# Exploring substitutions in an antibody Fv against a UbiD family decarboxylase

The starting design was an antibody Fv modelled against a loop-rich surface of a UbiD family decarboxylase. Every structure here, and every gain, loss or lack of change, was estimated by computation rather than measured.

Target sequence: MTAPDGYQPIPYDAKGLRGLPARIVGELPLEYDLPEDIKDVVIADDEPNIYSELAVYIPGHPDRQSAVSYDALEVQGWHQPG

Starting design: VH: QVQLQQSGPGLVKPSQTLSLTCGISGDSISRYFIQWNWLRQSPSRGLEWLGRTVYNDEWHNDYAVSMKSRITINPDTSRNQFSLQLNSVTPEDTAVYYCARATKLEKGYPMYALDVWGRGTLVTVSS VL: QSVLTQPPSASGTPGQRVTISCSGSSSDSGKYYLNWYQQVPGKPPKLLIYYNNNRPSGVSDRFSGSKSGTSASLAISGLQSEDEADYYCEAFDRSTYDFVFGGGTKLTVL

Here is the predicted structure of the unmutated complex.
């Protein structure tokens, strides 16, 4: 299901996420290392890691990344490949 | 009502391989992002995490640094179980061994808790 | 490499409130979640508190957790003889993702 603004939840088996815009809609981990008031991020990984996390960064700042649970994000413009 | 059933010999001779199996009922070993762990407990060392196996389209293993040279954990999807092999054991490996599931108990958190435990298997390493 | 320090023992009488501490090292940032486990003699550990202060279904509200920085505690109110057990705190090591346990606290109900 896609929200009116084109954002959708990320399913557990998502692929093809790298480079897509996302928003933080869930809890941030205690060690989150980016400005917490900036909820618009870019996904750095193609798929969640074994800890169910995706690296994200602030648009324009890909060298500083932090991990967020995939189910704390919604993604824009995504379609499951294959 | 997830349950973990442990099996394996309780006595192992020094220099041999300790081998244990954990069967899973009420859950699937191949459920995404669920951690299937081995731990042990002794009076001298307390509770120690040994390693885990996790499915995410392929099997991934993490092992405690102290154990990496001697440990193997193998999933078996057809039997819905996972095993522990610990090579070259010494009497210092005498302990109660546990298998345990770790899950994320809250959506949005990248944290895990060991929420289901096997009953434990005492393994004695002695001549 | 994280170290979690617990007192080796604690005691109380029925009806009292008891606290069991769990301290990280002074070099820790304190930015981690702490889980607590209860181990009744002869039984495996059982998850009691997760992510500092949450109770799983089926755990009495007599048990509560708190954490501020590297300093944490488990509180047991209305102490009962069934609460006599070992209690362990646990956290992830940030560099290895290991489950790291405290040394455990043996609680005696007098």

H: and L: mark the antibody's heavy and light chains, and unprefixed residues belong to the target. Numbering is sequential along each chain.

The Fv gathered around target Ile50 and Tyr51. H:Phe33, H:Val54, H:Asn56 and H:His60 surrounded the isoleucine, while H:Tyr112 and L:Tyr97 lay against the tyrosine. CDR-H3 also reached Ser69 and Asp71, and the light chain met Leu30 and Glu31. This design was the first reference, meaning the best design so far, from which each mutant was made and against which it was judged.

## 1. H:Tyr109→Leu

In CDR-H3, H:Tyr109 rested against Glu27. With leucine there, predicted binding was much weaker. No reliable pose emerged, but a short, nonpolar side chain may have been a poor replacement for a broad, polar-tipped ring.

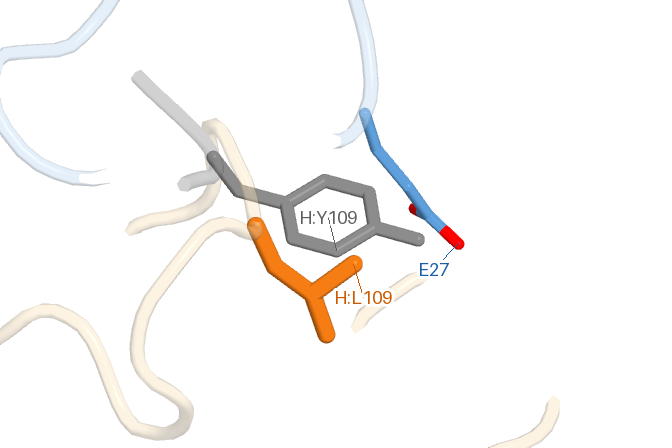
H:Tyr109→Leu beside Glu27, with the old side chain in gray, the new one in orange and the target in blue. Here and below, any dashes link polar atoms that lie close in one sampled model; the text goes by what most predictions agree on, which may be fewer bonds.

## 2. H:His60→Gln

H:His60 of CDR-H2 leaned on Ile50. The glutamine mutant came out far behind in the prediction, and its placement was uncertain. Glutamine preserved hydrogen-bonding ability, so the missing feature was possibly histidine's flat face against the hydrophobic isoleucine.

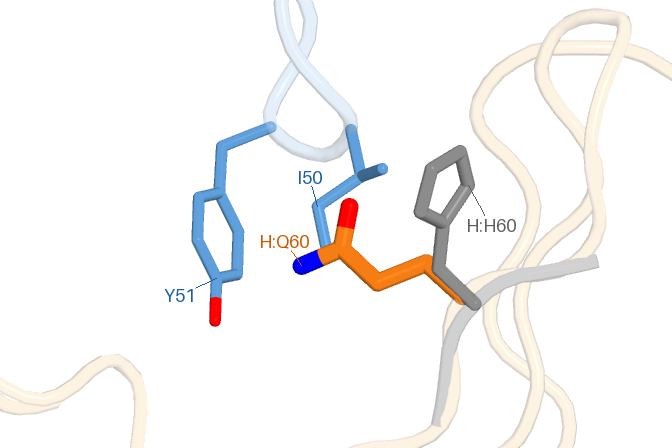
H:His60→Gln near Ile50 and Tyr51, laid onto the reference pose.

## 3. H:Tyr109→Arg

The CDR-H3 tyrosine touching Glu27 was next exchanged for positively charged arginine. This was predicted to be severely damaging. Without a dependable complex, there was no evidence of a salt bridge to the glutamate. Together with the leucine result, this suggested that neither hydrophobicity nor opposite charge could replace the ring's shape.

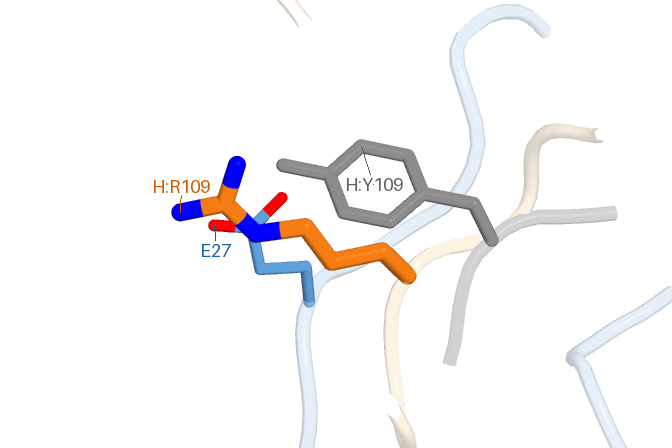
H:Tyr109→Arg shown with target Glu27.

## 4. H:Tyr112→His

H:Tyr112, also in CDR-H3, contacted Tyr51. The predicted effect of histidine was strongly negative, and the new contacts could not be established. The smaller, more polar ring may have filled the space beside Tyr51 less well.

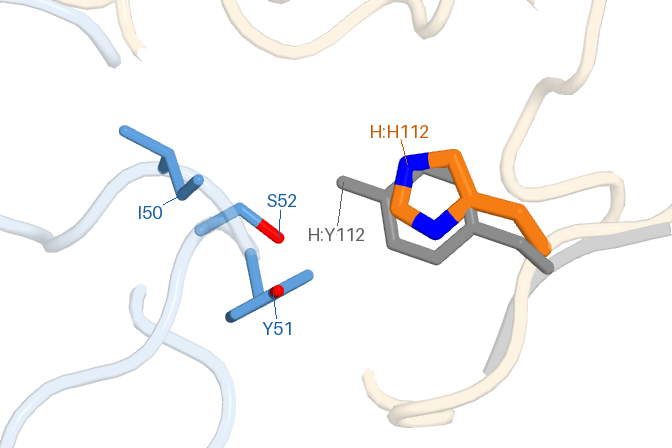
H:Tyr112→His overlaid on the reference pose, with Ile50, Tyr51 and Ser52.

## 5. L:Arg94→Ile

In CDR-L3, L:Arg94 lay along Glu31 and formed a salt bridge with it. The isoleucine mutant was predicted to bind far more weakly and had no convincing orientation on the target. Losing a long, positive hydrogen-bond donor beside an acidic surface was a likely cause.

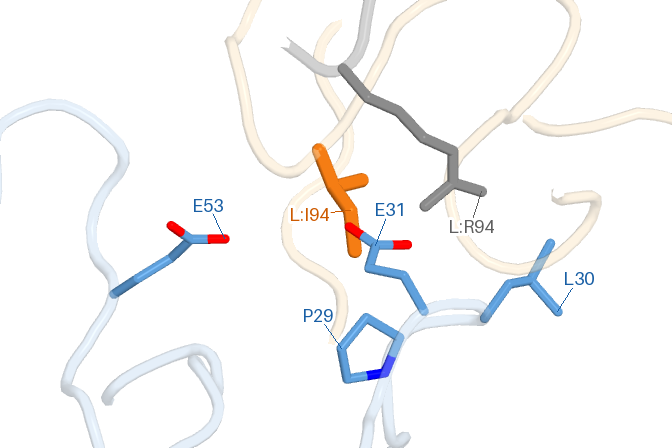
L:Arg94→Ile placed on the reference pose, near Pro29, Leu30, Glu31 and Glu53.

## 6. L:Tyr33→Leu

L:Tyr33 of CDR-L1 sat against Leu30. Substituting leucine put the mutant far behind in the prediction, with no trustworthy pose. Although leucines often pack well together, this position perhaps needed tyrosine's reach or its hydroxyl.

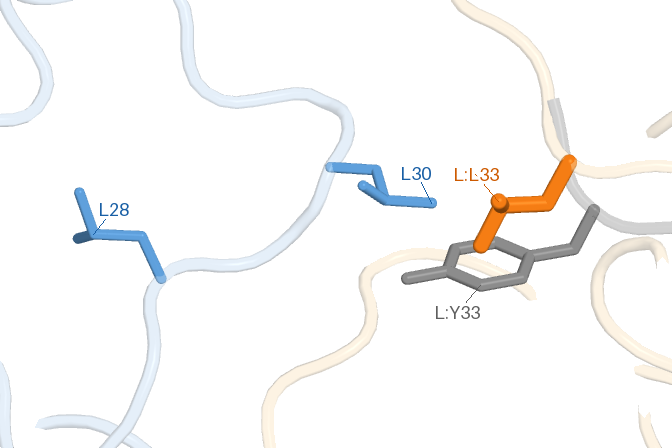
L:Tyr33→Leu alongside target Leu28 and Leu30.

## 7. L:Tyr97→His

L:Tyr97 in CDR-L3 touched Tyr51. With histidine in its place, the Fv was predicted to bind more tightly, and this mutant became the reference.

L:His97 kept the Tyr51 contact, and L:Arg94 gained a hydrogen bond to the Ala67 backbone. Meanwhile, H:Tyr32 lost its packing against Asp13, H:Val54 eased away from Ile50, and H:Asn56 lost its hydrogen bond to the Pro48 backbone. The smaller ring may have let the Fv settle differently, though these mixed changes did not clearly explain the gain.

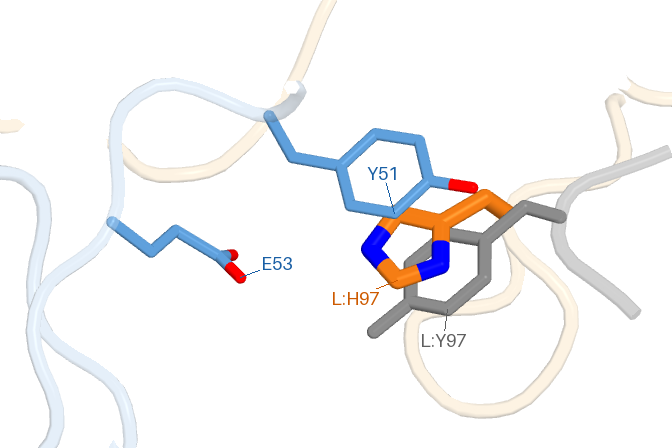
L:Tyr97→His with Tyr51 and Glu53.

## 8. H:Tyr112→Thr

In the new reference, H:Tyr112 only grazed Ile50, Tyr51 and Ser52. Threonine made predicted binding much weaker and left the pose unresolved. Both histidine and threonine removed bulk, so the tyrosine may have supported the shape of CDR-H3 even when its target contacts were light.

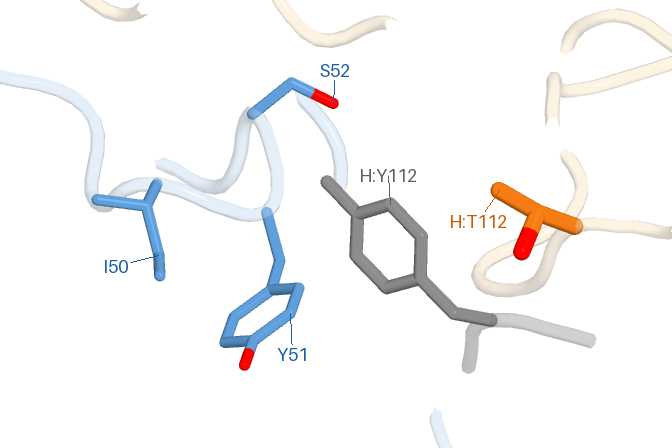
H:Tyr112→Thr next to Ile50, Tyr51 and Ser52.

## 9. H:Val54→Thr

H:Val54 of CDR-H2 now just brushed Ile50. Threonine, similar in shape but with a hydroxyl replacing a methyl, was predicted to be highly damaging. No credible complex was available to inspect, but a polar group plausibly suited this hydrophobic neighbourhood poorly.

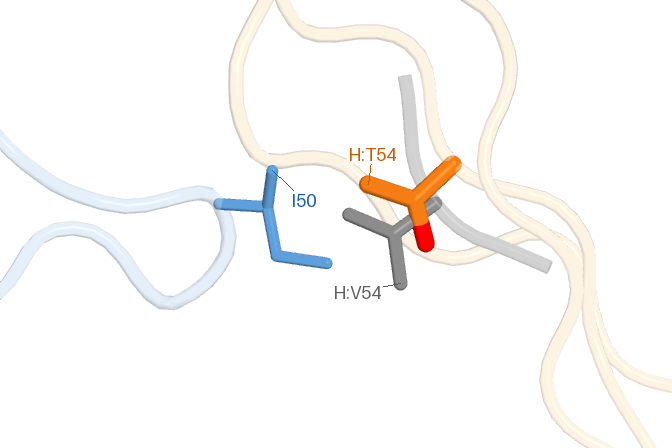
H:Val54→Thr beside target Ile50.

## 10. L:Arg94→Tyr

By this stage, L:Arg94 contacted Glu31, formed a salt bridge with Glu53 and hydrogen-bonded to the Ala67 backbone. Tyrosine had a large negative predicted effect, and the mutant could not be placed reliably. Like isoleucine, it lacked a positive charge, for which its bulk and hydroxyl apparently did not compensate.

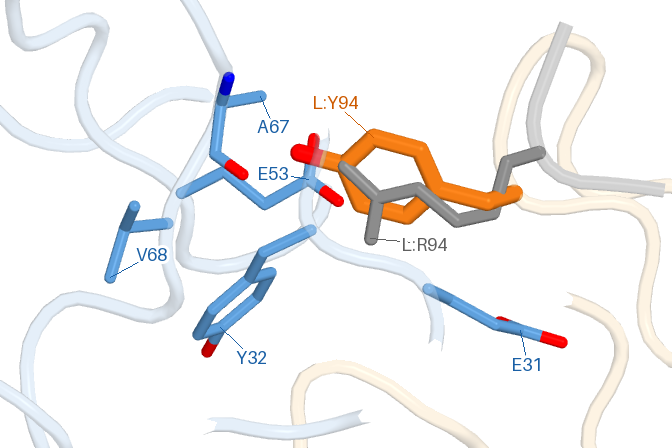
L:Arg94→Tyr superimposed on the reference pose, with Glu31, Glu53 and Ala67.

## 11. H:Phe33→Lys

H:Phe33 of CDR-H1 nestled among Tyr12, Ile50, Ser52 and Tyr70. The lysine mutant was predicted to bind much more weakly, and its position remained uncertain. A flexible, charged chain probably could not reproduce the ring's fit in this largely aromatic and hydrophobic patch.

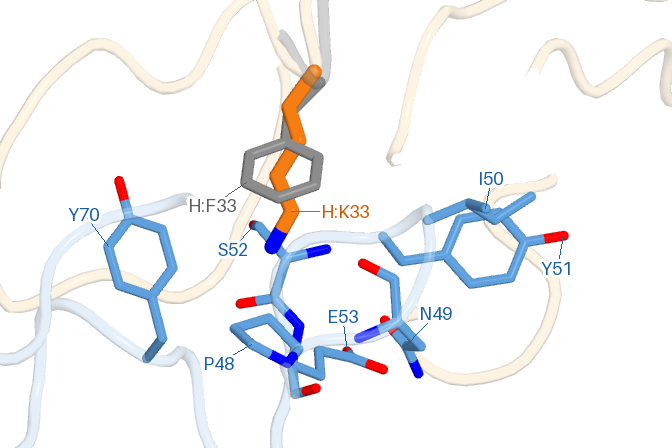
H:Phe33→Lys laid onto the reference pose, near Pro48, Ile50, Ser52 and Tyr70.

## 12. H:Gly108→Met

H:Gly108 in CDR-H3 used its backbone to hydrogen-bond with target Tyr32 and Asp71. The methionine mutant came out far behind in the prediction, leaving the reference unchanged.

H:Met108 retained those bonds and added packing against Val25, Gly26, Pro29 and Ala72, while H:Asn56 regained its bond to the Pro48 backbone. The contacts therefore did not explain the result. One possibility was that the loop needed a backbone conformation that glycine adopts more easily.

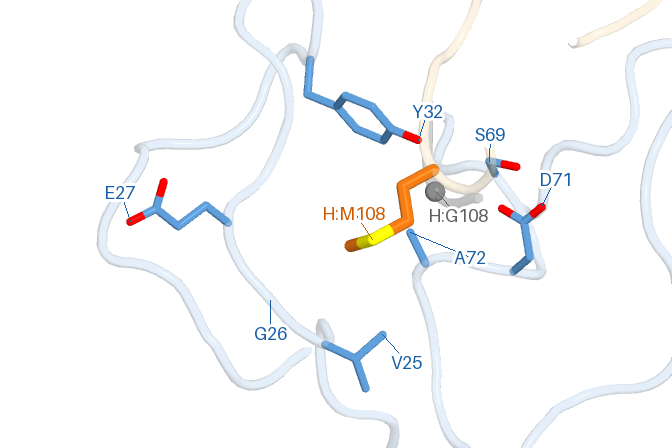
H:Gly108→Met with target Val25, Gly26, Tyr32, Asp71 and Ala72.

## 13. L:Arg94→Leu

Leucine next replaced the CDR-L3 arginine that engaged Glu31, Glu53 and the Ala67 backbone. Predicted binding was far weaker, with no well-defined pose. Isoleucine, tyrosine and leucine differed in shape but fared alike, pointing to arginine's charged, hydrogen-bonding tip as the likely requirement.

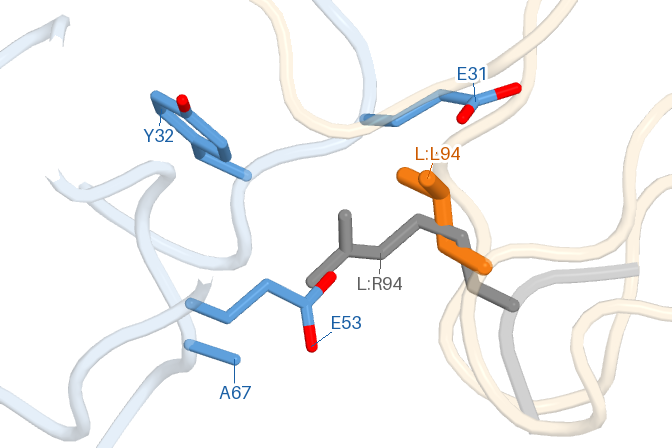
L:Arg94→Leu overlaid on the reference pose, with target Glu31, Tyr32, Glu53 and Ala67.

## 14. L:Phe92→Tyr

L:Phe92 of CDR-L3 had no consistent contact with the target. Adding a hydroxyl to its ring was predicted to be advantageous, and the substitution joined L:His97 in the reference.

L:Tyr92 only skimmed Tyr51. Elsewhere, H:Phe33 regained packing against Pro48, H:Asn56 hydrogen-bonded to the Pro48 backbone, and L:Arg94 did so to the Glu31 backbone, while L:Tyr33 lost contact with Leu30. The benefit may thus have been indirect, arising from a small adjustment in how the loops sat.

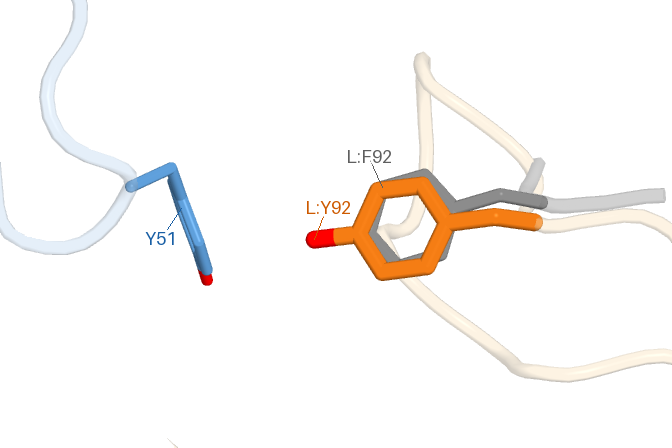
L:Phe92→Tyr near target Tyr51.

## 15. H:Asn56→Lys

In CDR-H2, H:Asn56 hydrogen-bonded to the Pro48 backbone and rested on Ile50. The lysine mutant came out ahead in the prediction and was carried forward.

H:Lys56 gave up that hydrogen bond but formed a salt bridge with Glu47 and lay along Glu47, Asn49 and Ile50. These interactions apparently outweighed its proximity to the like-charged Lys15. Its positive charge may also have eased the repulsion between neighbouring H:Asp57 and Glu47.

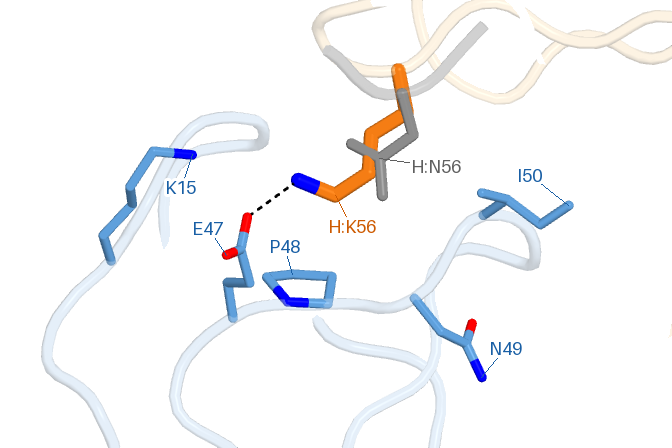
H:Asn56→Lys among Lys15, Glu47, Pro48, Asn49 and Ile50.

## The final design

The best design combined L:Tyr97→His, L:Phe92→Tyr and H:Asn56→Lys. It came out far ahead of the starting Fv in the prediction, with a confidently modelled interface.

Final sequence: VH: QVQLQQSGPGLVKPSQTLSLTCGISGDSISRYFIQWNWLRQSPSRGLEWLGRTVYKDEWHNDYAVSMKSRITINPDTSRNQFSLQLNSVTPEDTAVYYCARATKLEKGYPMYALDVWGRGTLVTVSS VL: QSVLTQPPSASGTPGQRVTISCSGSSSDSGKYYLNWYQQVPGKPPKLLIYYNNNRPSGVSDRFSGSKSGTSASLAISGLQSEDEADYYCEAYDRSTHDFVFGGGTKLTVL

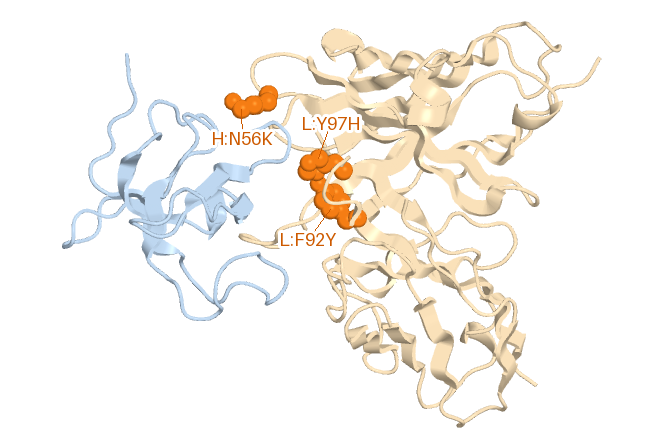
The whole final complex, with the target in pale blue, the binder in pale orange and the side chains that differ from the start as orange spheres.

## What this target wanted from a binder

The predictions favored rings around the loop carrying Ile50 and Tyr51. H:Phe33 and H:His60 covered the isoleucine, while H:Tyr112, L:His97 and, more lightly, L:Tyr92 met the tyrosine. The preferred ring depended on position: histidine was favored over tyrosine at L:97, but strongly disfavored at H:112.

Near the target's acidic residues, the predictions favored long, positive side chains, namely H:Lys56 by Glu47 and L:Arg94 by Glu31. The arginine ended with a hydrogen bond to the backbone rather than a salt bridge, so its value may have gone beyond charge. H:Asp57 paired with Lys15, H:Asp62 bonded to Tyr51, and H:Lys104 bonded to Ser52, Ser69 and the Tyr51 backbone, although no mutant tested these positions.

The changes to avoid, by these predictions, were removing the rings at H:33, H:60, H:109, H:112 or L:33, neutralizing L:Arg94, making H:Val54 polar and adding bulk at H:Gly108. Contacts alone were an incomplete guide, since lightly touching residues could be hard to replace and extra packing did not guarantee stronger predicted binding.